The target is a PA14 domain-containing protein from Fusarium.

Target sequence: MSSAQGFITSIQPGRFTATFNIDDSVYVFSGDVNPPTQPFQSNSATLEYNSVESLGGFQQFNGIIGSGNEVSFTFSDGTAIKGPLDIPVNPASQVSGTGSWSLN

Starting nanobody, numbered sequentially along the chain: EVQLVESGGGVVQPGRSLRLSCAASGFEFRRRMMHWVRQAPGKGLEWIGNIYSSGETNYNPSLKSLVTISRDDSTNTLYLQMNSLRAEDTAIYYCARGGYYSPPGYDVRYFKYWGKGTLVTVSS

Computed backbone of the complex, before any changes:
């Protein structure tokens, strides 16, 4: 299990991107959460992954936004994204979603 | 070496549609998000929109009713469909790719690779 540092940005309710730098490549996950949540942001997120090959294509995930002032997503392939929220989200929301990886 | 080559520009009458193409080479196009940007005479760069490797798109809100971005990963080609063209859409149109560590989005300062552009002139 490898780890990378990055950040999470949510511009629209229910949508987010997570951006990580790995070996001079920039990986971006674009995801939709259900139910839609207020925008959220983490300027210090951690990606846990098995290999860079797993950072591709379509992915499904579950998550919690707001609990302990954190956001946490777990992908069906065991990949995880988590970090502290820059602005609190109350009440906490349990979500599921889908998204995909791209390179920047 | 990364290359981006736009084509399909020209003179078109107001109210007509036009599709621009961007041929990409020198990188793994199918995994990369791609952008369209334009520059009208005497104005700054204006981000039009992007497309992720999944095919999902995001648009400049002021332009989203006029444009559609698509991609064909089998031919490494990015497209911009523009409808109901107006004189104010006269511009040089560029395709671009990121490459810097930055949030994905509309800030053109973070686009590392650019085509040379194709001129669209909307005139009666």
């Amino acid at each position: 299990m490898s780890s990378a540092q990055g950040f999470i940005t949510s511009i629209q309710p229910g949508r987010f991107t997570a951006t990580f730098n790995i070996d001079d490549s920039v990986y971006v996950f674009s995801g939709d959460v259900n139910p839609p949540t207020q925008p959220f942001q983490s300027n210090s997120a951690t990606l846990e992954y098995n290999s860079v090959e797993s950072l591709g294509g379509f992915q499904q995930f579950n998550g919690i936004i707001g609990s302990g002032n954190e956001v946490s997503f777990t992908f069906s392939d065991g990949t995880a994204i988590k970090g502290p929220l820059d602005i609190p989200v109350n009440p906490a929301s349990q979500v599921s979603g889908t998204g995909s990886w791209s390179l920047n | 070496e990364v290359q981006l080559v736009e084509s399909g520009g020209g003179v078109v009458q107001p109210g007509r549609s036009l599709r621009l193409s961007c041929a990409a080479s020198g990188f793994e196009f199918r995994r990369r998000m791609m952008h369209w940007v334009r520059q009208a005479p005497g104005k700054g760069l204006e981000w039009i929109g992007n497309i992720y490797s999944s095919g999902e798109t995001n648009y400049n809100p002021s332009l989203k009713s006029l444009v559609t971005i698509s991609r064909d990963d089998s031919t490494n080609t990015l497209y911009l469909q523009m409808n109901s063209l107006r004189a104010e859409d006269t511009a040089i149109y560029y395709c671009a790719r990121g490459g810097y560590y930055s949030p994905p989005g509309y800030d053109v300062r973070y686009f590392k690779y650019w085509g040379k552009g194709t001129l669209v002139t909307v005139s009666s």

All structures and effects on binding described here are computed predictions, not measurements.

Trial 1 introduces Y100A in CDR3 of the starting nanobody and gives a predicted loss. The backbone of Y100 hydrogen-bonds to target N104, whereas A100 makes no stable contact. The binder shifts, gaining some packing through M33 and Y52, but Y101 leaves target T19 and F20, and S53 loses a hydrogen bond to target S102. The tyrosine may therefore help position the loop. The starting design remains the current lead.

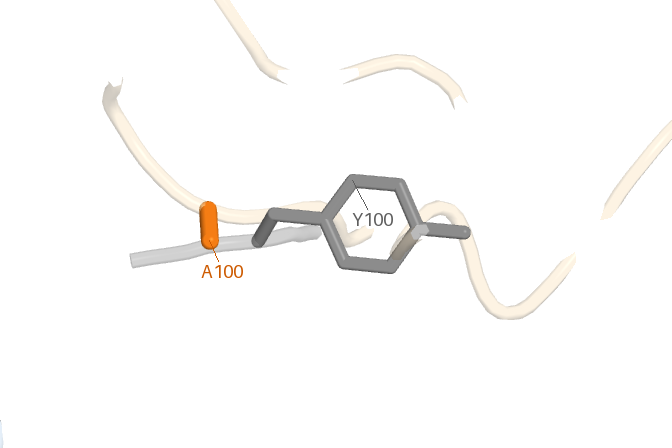
Y100A, with the old side chain in gray and the new one in orange; target residues, blue in the close-ups, are too distant to appear here. These views use one predicted model apiece and draw its polar contacts as dashes; only those that persist from model to model count as bonds in the text.

In trial 2, the CDR3 mutation G98N causes a large predicted loss. G98 only grazes target N104, and with asparagine the binder cannot be placed reliably. The loop may need the small size or backbone freedom of glycine here.

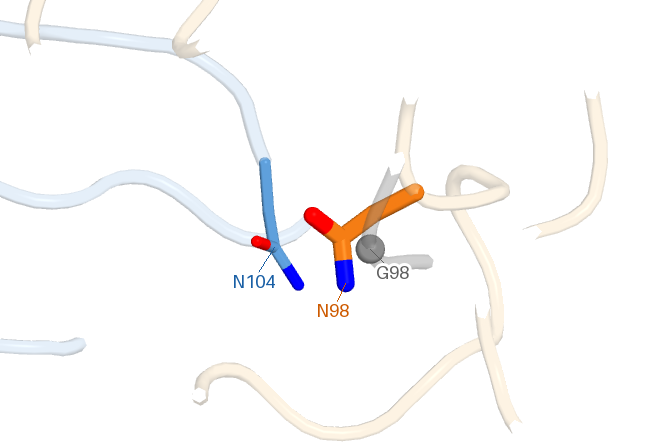
G98N beside target N104.

Trial 3 tests N58A in CDR2, with essentially no predicted change. N58 hydrogen-bonds to target R15, and alanine gives up that bond without replacing it. This neutral contact apparently contributes little in the starting design, which stays the current lead.

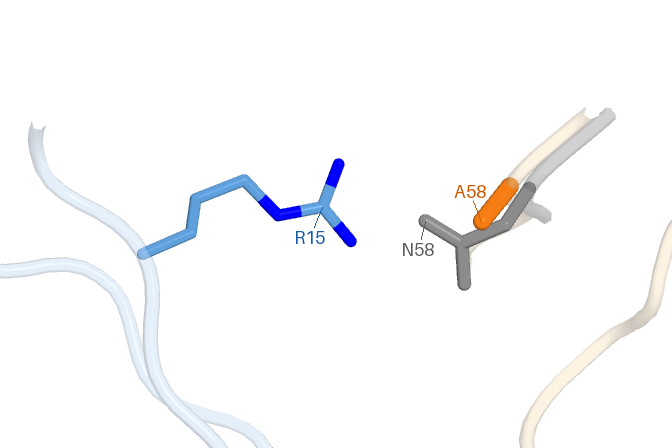
N58A with target R15.

Y52S, also in CDR2, brings a large predicted loss in trial 4. Y52 rests against S30 on a target strand, and the serine variant has no dependable binding mode. Serine keeps a hydroxyl but lacks the ring, suggesting that the reach and flat surface of tyrosine matter.

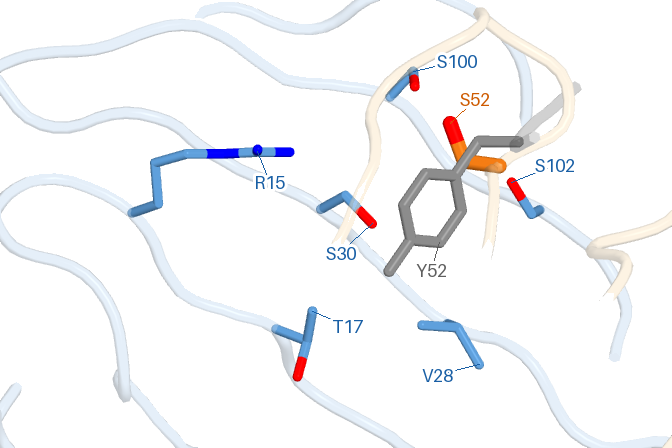
Y52S among target R15, T17, V28, S30, S100 and S102.

Trial 5 makes the mutation N58D and yields a predicted gain. The hydrogen bond from N58 to target R15 becomes a salt bridge. Aspartate is nearly the same shape as asparagine, so the benefit most likely comes from setting a negative charge against the arginine. The N58D variant becomes the current lead.

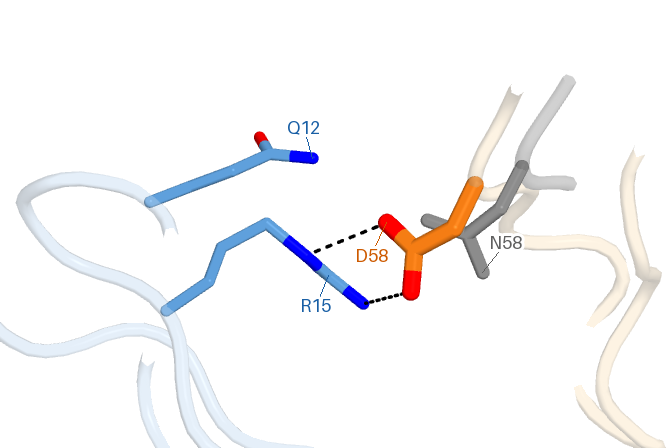
N58D with target Q12 and R15.

For R32L in CDR1, trial 6 returns a large predicted loss. R32 lies against target L103 and hydrogen-bonds to the backbone of target N104; leucine touches both residues but cannot form that bond. Binder R31 and S54 also lose packing against target L103 and F58, respectively, and a backbone bond to N104 passes from binder Y100 to G99. A purely aliphatic side chain seems a poor match for this partly polar site.

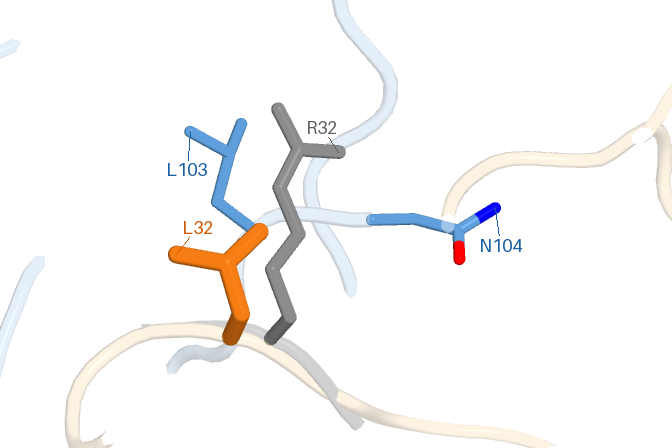
R32L next to target L103 and N104.

Trial 7 places S53D in CDR2, and the result is a large predicted loss. Aspartate preserves the hydrogen bonds and packing that serine makes with target S102, but loses the bond to the backbone of target W101. A likely reason is that the serine hydroxyl can donate a hydrogen bond, while a carboxylate cannot and is costly to bury.

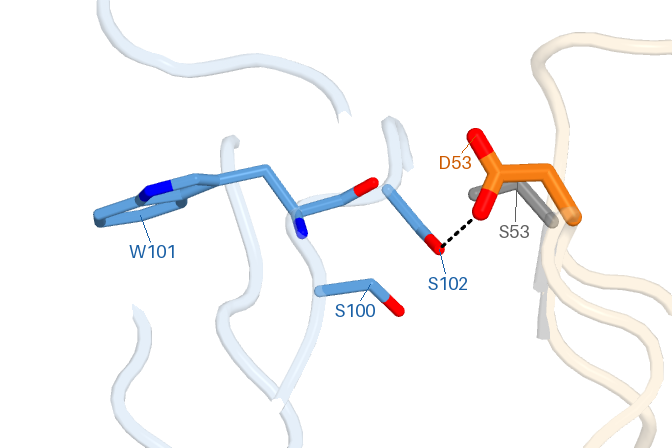
S53D alongside target S100, W101 and S102.

The CDR3 mutation P103N leaves the prediction about level in trial 8. Asparagine sits against target F7 as proline does, so this contact does not appear to require the proline ring. The current lead keeps P103.

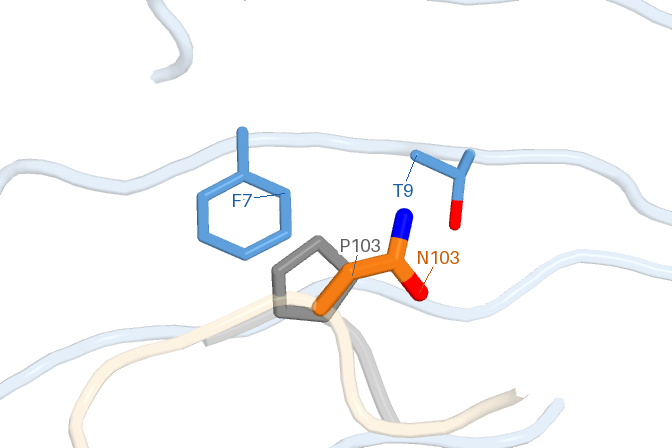
P103N near target F7 and T9.

In trial 9, R32K is predicted to be roughly neutral. Lysine retains the packing against target L103 but drops the hydrogen bond to the backbone of target N104, and binder R97 picks up such a bond. One long, basic side chain seems able to stand in for the other. The mutation is not carried forward.

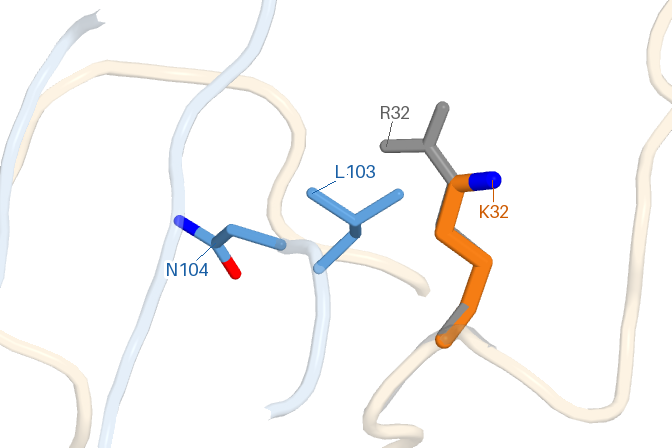
R32K with target L103 and N104.

Trial 10 examines M33W in CDR1 and shows a large predicted loss. M33 contacts target V28 and N104 while its backbone hydrogen-bonds to that of target L103. With tryptophan, no convincing complex emerges. The rigid indole is probably too bulky for a spot where the two main chains come so close.

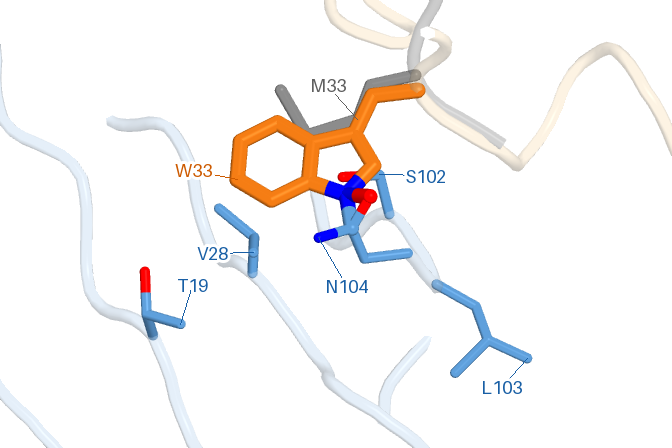
M33W among target T19, V28, S102, L103 and N104.

With Y106W in CDR3, trial 11 produces a large predicted loss. Tyrosine only brushes target I11, and tryptophan makes similarly marginal contact with target V28 and N104. Elsewhere, binder Y101 loses its packing against target F20 and N21, a backbone bond to N104 moves from binder Y100 to G99, and M33 gains contact with target S102. The larger ring may act indirectly, by disturbing how CDR3 sits.

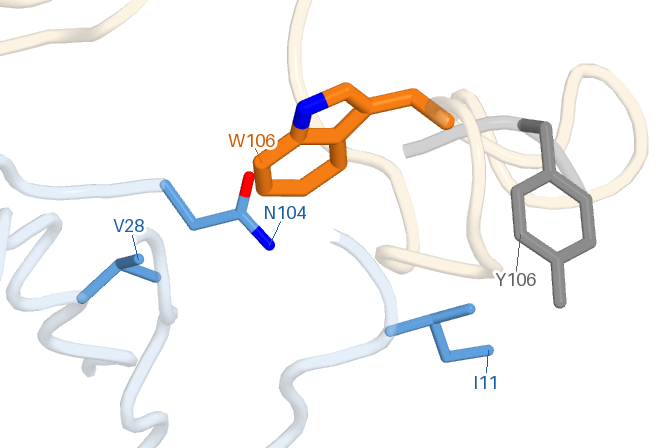
Y106W with target I11, V28 and N104.

Trial 12 tries D58Y, at a predicted loss. Tyrosine both packs against target R15 and hydrogen-bonds to it, but the salt bridge is gone. Charge pairing appears to be worth more here than the added surface, and D58 stays.

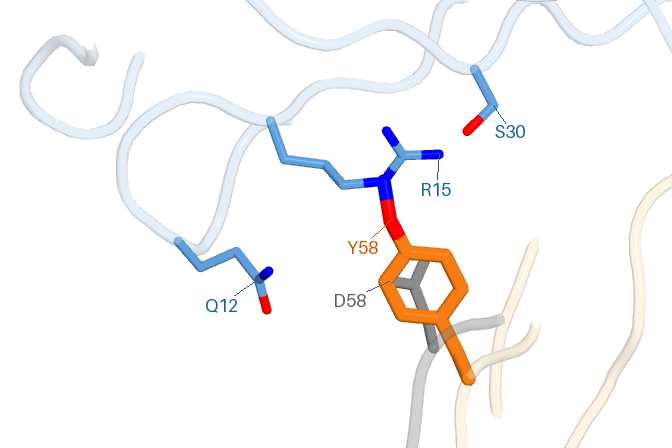
D58Y near target Q12, R15 and S30.

Y52R leads to a large predicted loss in trial 13. In the current lead, Y52 lies across target T17 and S30, whereas the arginine variant finds no reliable placement. Losing the ring may be enough to explain this, as with serine, and a positive charge near target R15 could add to the cost.

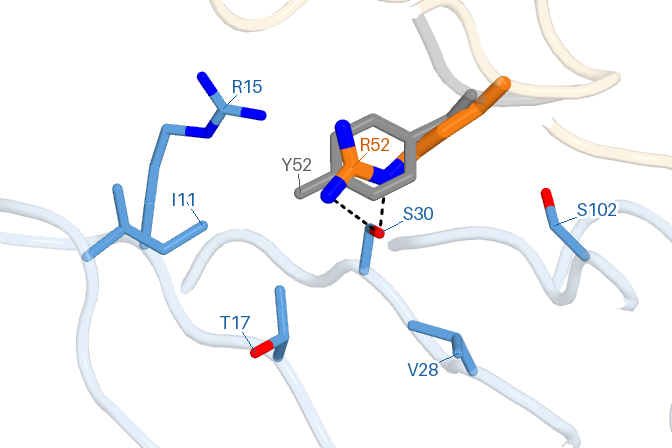
Y52R among target I11, R15, T17, V28, S30 and S102.

In trial 14, R32Q results in a predicted loss. Glutamine still packs against target L103, but it hydrogen-bonds to the backbone of that residue instead of N104. The loss is milder than with leucine, consistent with a preference for some polarity, although polarity alone evidently does not replace arginine.

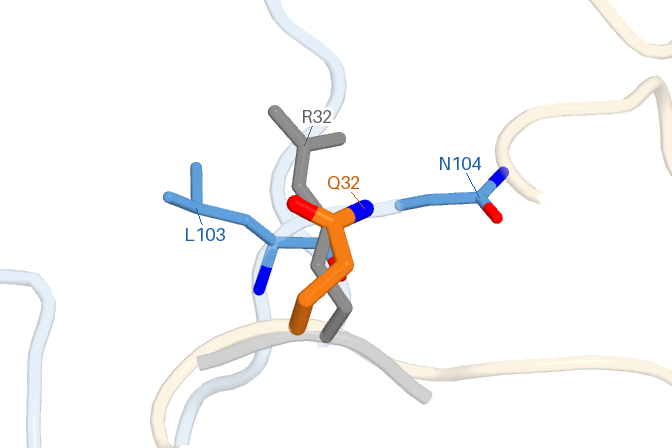
R32Q beside target L103 and N104.

Trial 15 introduces R31A in CDR1, and a predicted loss follows. The main-chain hydrogen bond to target L103 survives, but alanine no longer packs against that leucine. Among other rearrangements, binder Y101 loses contact with target T19 and F20. The long aliphatic stem of arginine probably helps cover L103 and steady the binder.

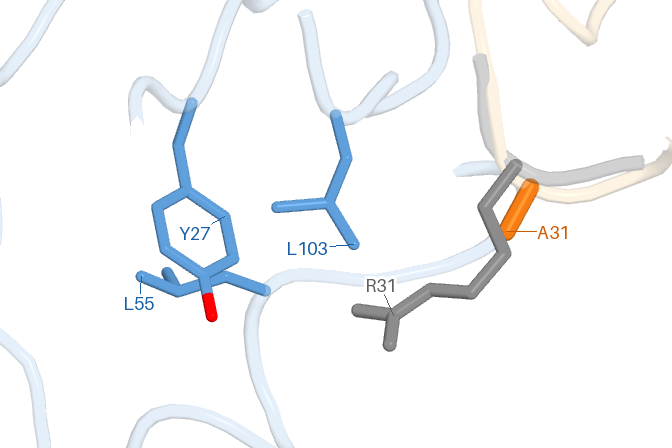
R31A with target Y27, L55 and L103.

Trial 16 tests R32H and gives a predicted gain. Histidine keeps the packing against target L103 and gives up arginine's hydrogen bond to the N104 backbone, so the contacts alone do not explain the result. Its compact, polar ring may fit against the leucine while tolerating the nearby backbone. R32H joins N58D in the current lead.

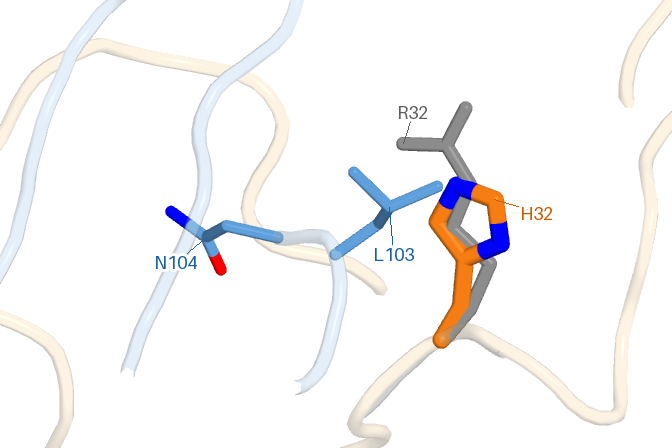
R32H next to target L103 and N104.

T57I in CDR2 makes little predicted difference in trial 17. Threonine is only just within reach of target R15, and isoleucine has no persistent contact, which suggests that this side chain is peripheral. The current lead retains T57.

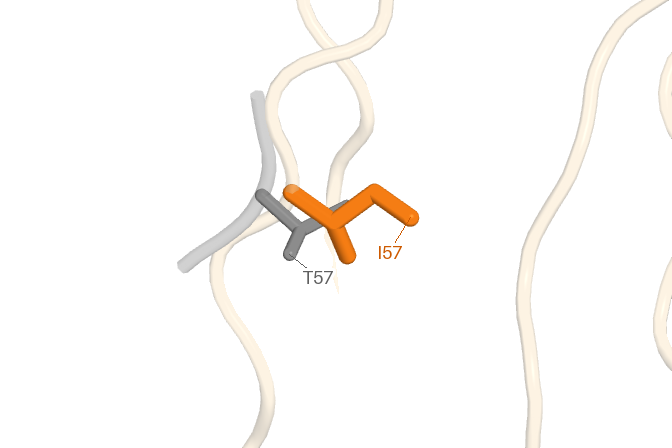
T57I, with no target residue near enough to be drawn.

In trial 18, M33I brings a predicted gain. Isoleucine maintains the contact with target V28 and the main-chain bond to target L103, and it packs against target S102 in place of N104. In addition, the backbone of binder S102 now hydrogen-bonds to target N104, and binder E56 packs against target R15. The shorter, branched side chain may fill the site while leaving N104 more accessible to CDR3. M33I is added to the current lead.

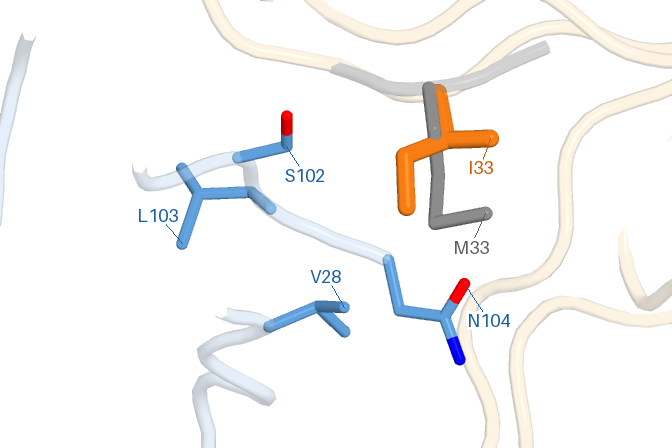
M33I among target V28, S102, L103 and N104.

Trial 19 applies the reversion D58N and incurs a large predicted loss. It removes the charge behind the salt bridge to target R15, and the complex can no longer be modelled with confidence. This supports the value of an acid here, although the contacts do not explain why asparagine is tolerated in the starting design and so costly alongside H32 and I33. D58 is retained.

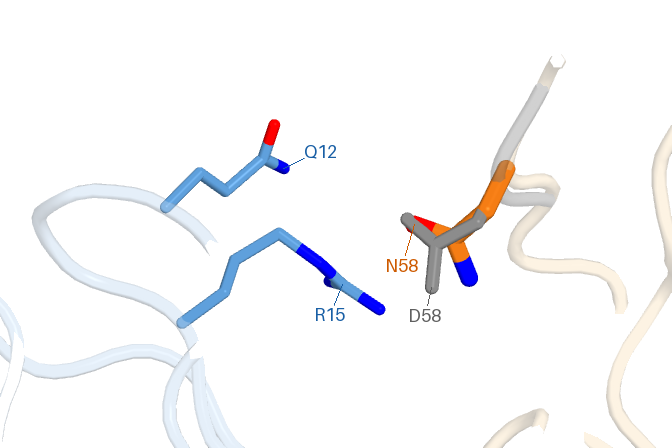
D58N laid onto the earlier design's pose, with target Q12 and R15.

The best design overall carries R32H, M33I and N58D. It shows a large predicted gain over the starting nanobody, and its interface is modelled with confidence.

Final sequence: EVQLVESGGGVVQPGRSLRLSCAASGFEFRRHIMHWVRQAPGKGLEWIGNIYSSGETDYNPSLKSLVTISRDDSTNTLYLQMNSLRAEDTAIYYCARGGYYSPPGYDVRYFKYWGKGTLVTVSS

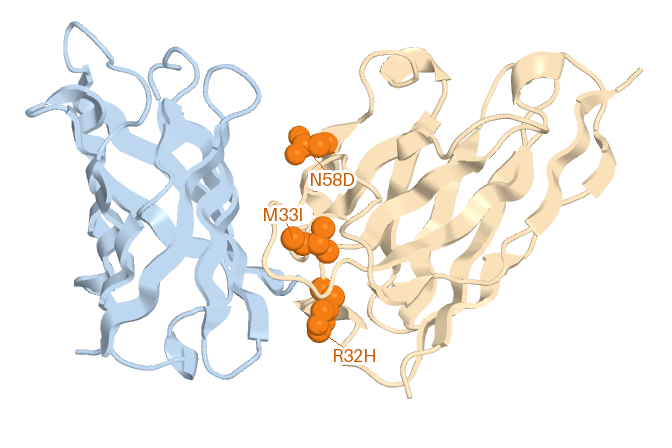
The final complex, with the target in pale blue, the binder in pale orange and the side chains of H32, I33 and D58 as orange spheres.

Against this target, the predictions favor a binder whose CDR1 lies closely along target L103, held by main-chain hydrogen bonds from positions 31 and 33. Position 31 does better with the long arginine side chain than with alanine. At 32, histidine is the best residue tried, with arginine and lysine next. Position 33 suits a medium-sized hydrophobic residue, preferably isoleucine, against target V28 and S102.

In CDR2, the predictions favor tyrosine at 52 over target S30, a small hydrogen-bond donor such as serine at 53 for the backbone of target W101, and aspartate at 58, which joins binder E56 in pairing with target R15. In CDR3, they favor keeping G98, Y100 and Y106. These probably support a loop shape that offers backbone hydrogen bonds to target N104 and spreads binder Y101 across target F7, T19, F20, N21 and V26. Binder positions 57 and 103 each tolerate the one substitution tried.

The changes to avoid, judging by the predicted losses, are added bulk in the form of tryptophan at 33 or 106 or asparagine at 98, removal of the ring at 52 or 100, truncation at 31, leucine or glutamine at 32, aspartate at 53, and loss of the negative charge at 58.